The starting design was a 118-residue nanobody set against a largely helical patch of holo-[acyl-carrier-protein] synthase from Bacillus. All structures described here, and all gains, losses and ties in binding, were computed rather than measured.

Target sequence: MGIDIQSINEIESSIEKHGLKFLNKIFTSEEIAYCSNKHKPSQHFAARFSAKEAFLKALGTGIGSGFCLKDVVVLNKDSGEPYLTYCNQVNRVVIEKKLKAFVSLSHSLEYSIAQVILEHDLT

Starting nanobody: QVQLVESGGGLVRPGGSLRLSCAASGSIFIFFSMGWYRQAPGKQRELVARIRITRRTEYADSVKGRFTISRDNAKNAVYLQMNSLKPEDTAVYYCNAVLKDDTDIEYWGQGTQVTVSS

Numbering runs sequentially along each chain and follows no antibody scheme. CDR2 made the broadest contact: I53 lay against target I15, and T54 nestled among target E12, I15 and E16, hydrogen bonding to the last. R52 also rested on target E16, and R56 formed a salt bridge with it. R55 lay along target P41 and hydrogen bonded to the backbone of target S36 and K38.

In CDR1, I30 touched target I32, while F31 covered target L20, L23 and I32. In CDR3, K100 made a backbone-to-backbone hydrogen bond with target L20, and D102 paired with target K21. This design was the first reference, and each mutant was built on and compared with the reference of the moment.

## Mutant 1: I53L+T54R+D101E

I53L+T54R+D101E left the nanobody a far weaker predicted binder. The mutant could not be placed reliably on the target, so its contacts were unknown. In the reference, I53 and T54 met target I15, whereas D101 only grazed target H18, L20 and K21. Arginine is much longer than threonine and may not have fitted between target E12, I15 and E16, but the substitutions were not tested apart here. The starting design remained the reference.

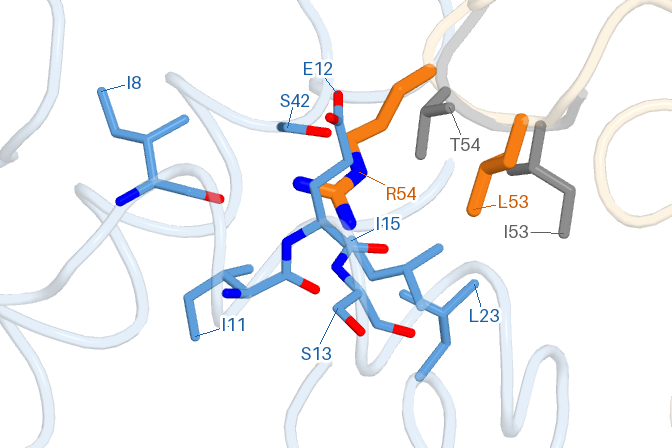
T54R and I53L, laid onto the earlier design's pose near target E12, I15 and S42, with old side chains gray, new ones orange and target residues blue. Each close-up shows one of several predicted models, with close polar atoms joined by dashes; a bond that most other predictions lack is treated as absent in the text.

## Mutant 2: I30N+R52G

With I30N+R52G applied, binding was expected to strengthen. N30 gave up the isoleucine's contact with target I32 and just brushed target N37, and G52 kept little contact with target E16. Meanwhile I53 and T54 gained backbone hydrogen bonds to target E16, and R56 settled against target E12.

The salt bridges from R56 to target E16 and from D102 to target K21 were lost, as was the contact of F31 with target L23. Removing the arginine side chain may have let CDR2 sit more closely on the helix, though neither substitution could be credited alone. This mutant became the reference.

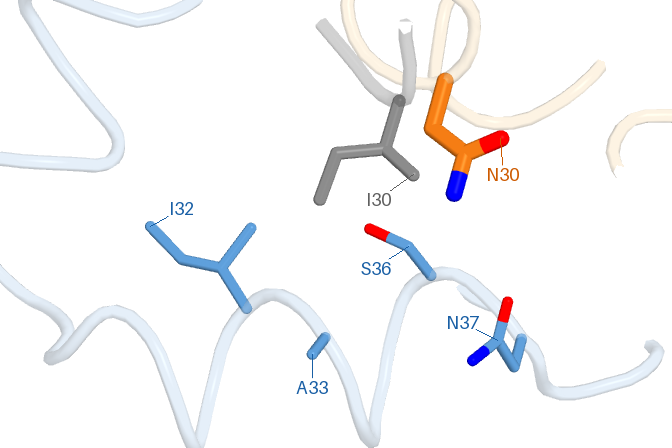
I30N beside target I32, A33, S36 and N37.

## Mutant 3: T54F+R55N+D101I

The predicted affinity of T54F+R55N+D101I sank far below that of the reference, and no dependable binding geometry emerged. Phenylalanine replaced the hydroxyl that had bonded to target E16 with a bulky ring. Asparagine was probably too short to reach the backbone of target S36 and K38 as R55 had, and isoleucine altered a position that now rested on target L20. Any of these could have contributed, and none was kept.

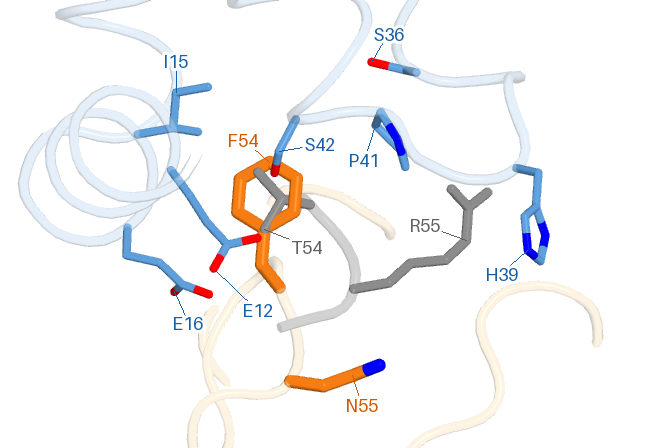
T54F and R55N near target E12, I15, E16, S36 and P41.

## Mutant 4: T54W+K100I

T54W+K100I was computed to be highly unfavorable for binding and was discarded. This complex, too, could not be modelled with confidence. K100 had bonded to target L20 through its backbone, which isoleucine could in principle also do. Tryptophan, however, could hardly copy the compact fit of T54 against target E12, I15 and E16. Crowding at binder position 54 was thus a plausible cause, although K100I was not cleared.

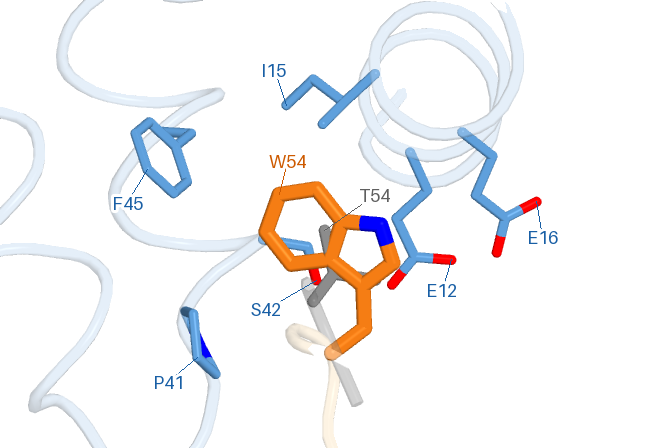
T54W among target E12, I15, E16, P41, S42 and F45.

## Mutant 5: F31N

F31N left the nanobody an about equally good binder in the prediction. The asparagine still touched target L20 but no longer reached target I32. Elsewhere, N30 gained a hydrogen bond to target N37, and K100 gained one to the backbone of target E16. An aromatic ring at binder position 31 therefore seemed dispensable, perhaps because the new polar contacts offset the lost packing. The reference was unchanged.

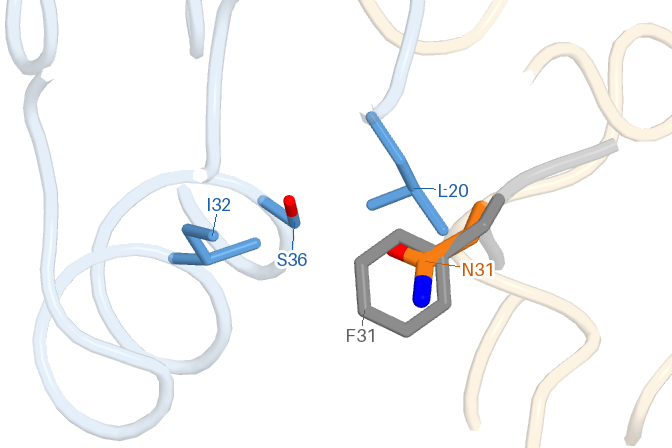
F31N near target L20, I32 and S36.

## Mutant 6: F31H+G52Y+D102Q

When F31H+G52Y+D102Q was applied, the modelled interaction weakened. H31 kept target L20 and lost target I32, while Q102, like the aspartate before it, scarcely met target K21. Y52 pressed against target E16, and R56 recovered its salt bridge to that residue but lost a hydrogen bond to target S13.

The backbone hydrogen bonds from I53 and T54 to target E16 also vanished. They had likewise been absent with arginine at binder position 52, which suggested that a large side chain there holds the loop away from the helix. The substitutions were not retained.

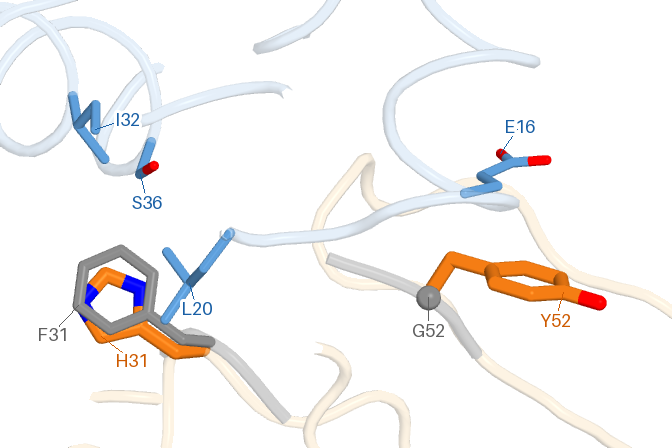
F31H and G52Y with target E16, L20, I32 and S36.

## Mutant 7: I53L

The computed affinity of I53L rose above that of the reference. Leucine kept both the contact with target I15 and the backbone hydrogen bond to target E16. Around it, F31 regained target L23, T54 added a hydrogen bond to target E12, and D102 closed onto target K21, while R56 lost its bond to target S13.

Leucine branches one carbon farther from the backbone than isoleucine, and that shape may have seated the loop better. The result also made I53L an unlikely cause of the loss in mutant 1. It was carried forward.

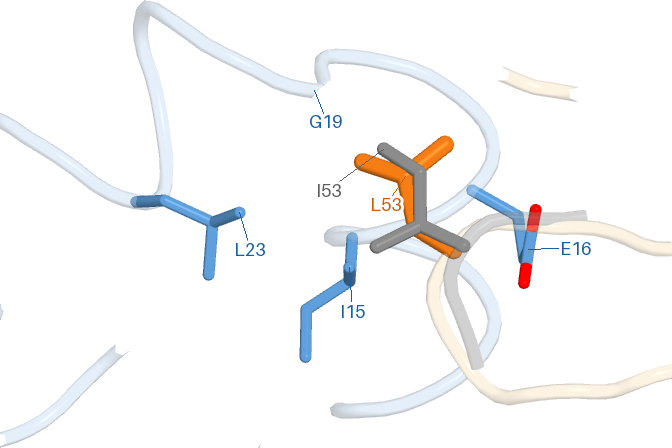
I53L beside target I15, E16, G19 and L23.

## Mutant 8: L53F+T54E+D102E

L53F+T54E+D102E was predicted to be strongly unfavorable, and the model found no convincing way to dock it. T54 had been hydrogen bonding to target E12 and E16, so glutamate would have put a negative charge between two acidic residues. Phenylalanine added bulk at the contact with target I15, and E102 lengthened the side chain that had formed a salt bridge with target K21. Repulsion or crowding in CDR2 seemed the likeliest explanation, and the reference stood.

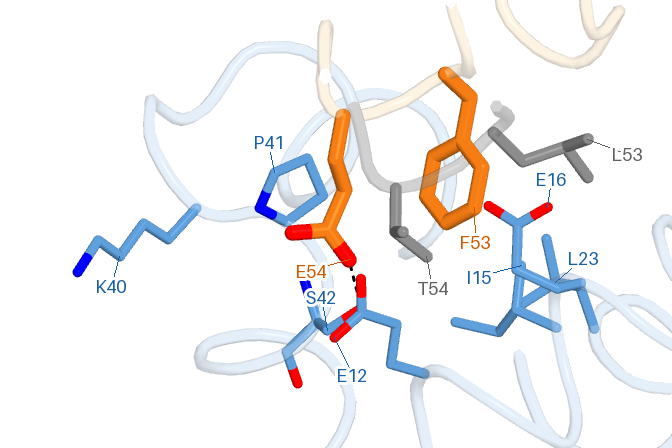
T54E and L53F near target E12, I15, E16, L23 and P41.

## Mutant 9: L53V

L53V left the nanobody a weaker binder by prediction. Valine preserved the contact with target I15 and the backbone bond to target E16, so the differences lay elsewhere. N30 drew away from target S36, F31 left target L23, and T54 lost its hydrogen bond to target E12. New bonds from R56 to target S13 and from K100 to the backbone of target E16 evidently did not compensate.

Valine, like isoleucine, branches next to the backbone, and both fared worse than leucine. This pointed to a preference for leucine's shape, and L53 stayed.

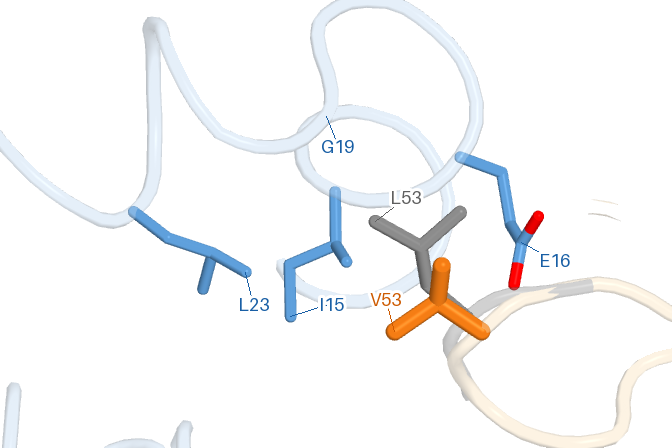
L53V beside target I15, E16, G19 and L23.

## Mutant 10: F31V+L99R+D102I

With F31V+L99R+D102I in place, the association was expected to tighten. V31 held on to target L20 but released target L23 and I32. R99 came to lie against target L20, whereas the leucine had made no lasting contact; arginine's long aliphatic stem can serve as a packing surface. I102 forfeited the salt bridge to target K21 and only skimmed that residue.

R56 gained hydrogen bonds to target N9 and S13, and R55 lost its bond to the backbone of target K38. The individual contributions were unresolved, but neither the ring nor the salt bridge appeared essential. All three substitutions entered the reference.

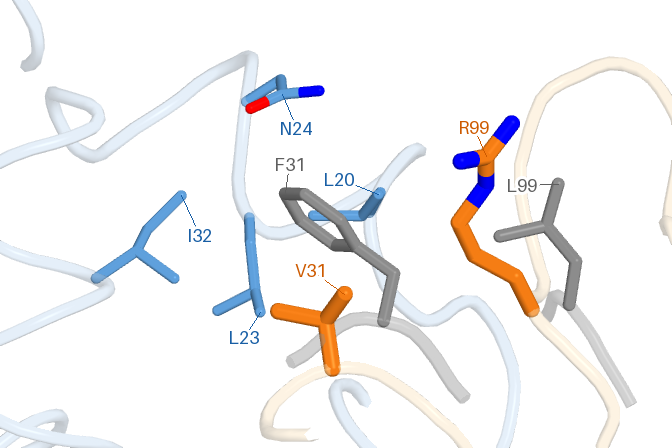
F31V and L99R near target L20, L23, N24 and I32.

## Mutant 11: L53Y+R55K+R56K

The affinity of L53Y+R55K+R56K was estimated to fall below that of the reference. Y53 kept the backbone bond to target E16 but lay against target G19 instead of I15. K55 stayed on target P41 and exchanged a hydrogen bond to the backbone of target S36 for one to that of K38.

K56 still touched target E12 and E16, yet lacked the arginine's salt bridge to target E12 and its hydrogen bonds to target N9 and S13. Lysine keeps the charge but cannot bridge partners as a broad guanidinium group can. Either this or the lost contact with target I15 could have explained the decline, and the mutant was set aside.

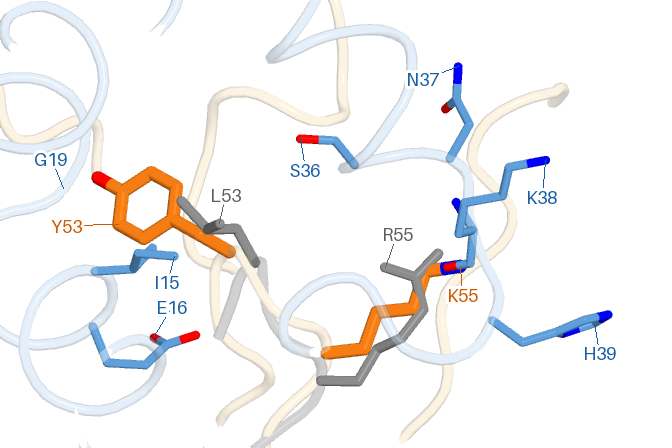
R55K and L53Y with target I15, E16, G19, S36 and K38.

## Mutant 12: N30D

N30D was markedly unfavorable for predicted binding. Aspartate rested against target S36 just as asparagine had, so the contacts did not explain the loss. The two residues are nearly the same size, but aspartate is charged and has no side-chain amide to donate a hydrogen bond. The cost of partly burying that charge was one possible cause. N30 was retained.

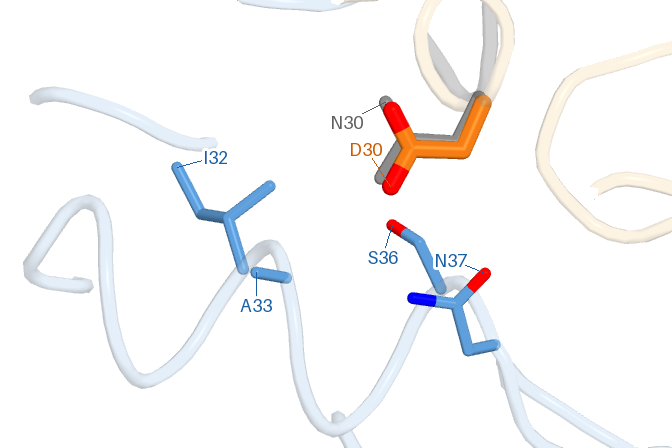
N30D beside target I32, A33, S36 and N37.

## Mutant 13: F29I

F29I left predicted binding essentially as it was. Neither side chain made sustained contact with the target, which was consistent with the neutral result. R55 regained its hydrogen bond to the backbone of target K38 without evident benefit, and the reference kept F29.

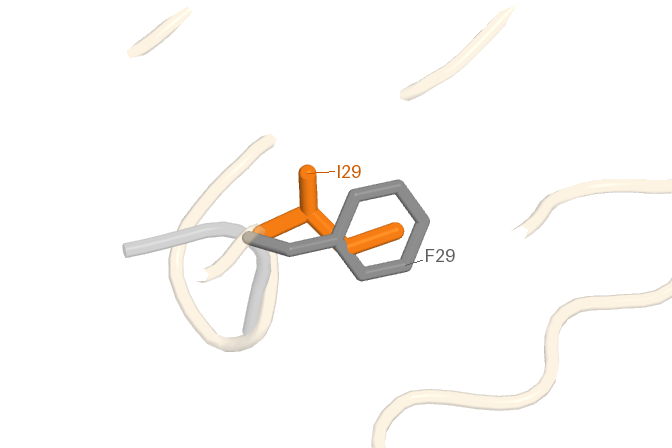
F29I, with no target residue close enough to be drawn.

## Mutant 14: L53K+K100Y

When L53K+K100Y was applied, computed binding weakened sharply, and no trustworthy arrangement of the complex was found. Lysine introduced a charge where L53 had met the nonpolar target I15. Tyrosine replaced a residue that hydrogen bonded to the backbone of both target E16 and L20. Either change could have unseated the nanobody, and neither was adopted.

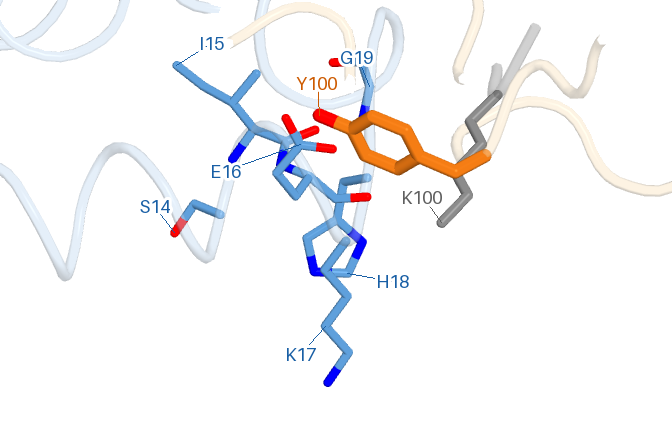
K100Y, laid onto the earlier design's pose, near target E16, K17, H18 and G19.

## Mutant 15: I28T+T57I+V98L

The modelled affinity of I28T+T57I+V98L climbed above that of the reference. These positions, in CDR1, CDR2 and CDR3 respectively, made no persistent contact with the target before or after. The new contact was a hydrogen bond from the binder's framework residue N73 to target N37. An indirect adjustment of the loops was conceivable, but the contacts did not reveal which substitution mattered. All three were kept.

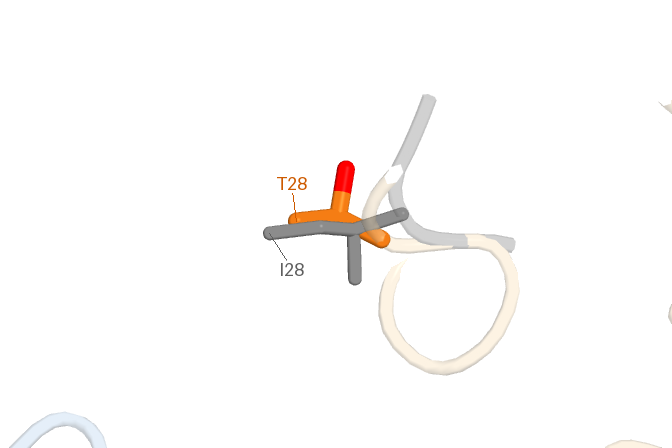
I28T, with no target residue close enough to be drawn.

## The resulting design

Mutant 15 was the best design overall, with a confidently modelled interface and far better predicted binding than the start. It carried I28T+I30N+F31V+R52G+I53L+T57I+V98L+L99R+D102I.

Final nanobody: QVQLVESGGGLVRPGGSLRLSCAASGSTFNVFSMGWYRQAPGKQRELVARIGLTRRIEYADSVKGRFTISRDNAKNAVYLQMNSLKPEDTAVYYCNALRKDITDIEYWGQGTQVTVSS

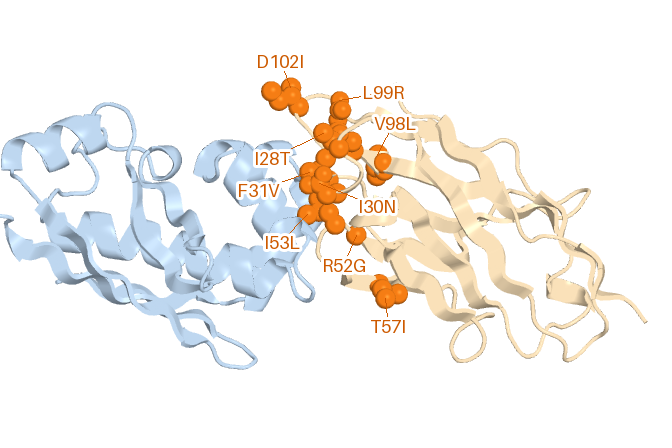
The whole final complex, with the target pale blue, the binder pale orange and the side chains that differ from the start as orange spheres.

## What the predictions favored

The predictions favored a CDR2 seated closely on target E12, I15 and E16. That meant glycine at binder position 52, leucine at 53 against target I15, and a small, hydrogen-bonding threonine at 54, with the backbone of both L53 and T54 bonded to target E16. The binder's arginines flanked this core, R55 on target P41 and R56 on target E12 and E16 with a hydrogen bond to target S13.

Target L20 was a second anchor, met by the binder's V31, R99 and D101 and by the backbone of K100, which also bonded to the backbone of target E16. At the target's S36 and N37, the favored partners were neutral amides, the binder's N30 and N73. An aromatic ring at binder position 31 and a salt bridge to target K21 both appeared optional.

The clearest things to avoid were aspartate at binder position 30 and valine or isoleucine in place of L53. Every mutant that enlarged T54, replaced K100 or D101, or put an aromatic or charged residue at binder position 53 also lost predicted affinity, though always alongside other substitutions. On balance, the predictions favored a close fit and backbone hydrogen bonds over added bulk or preserved salt bridges.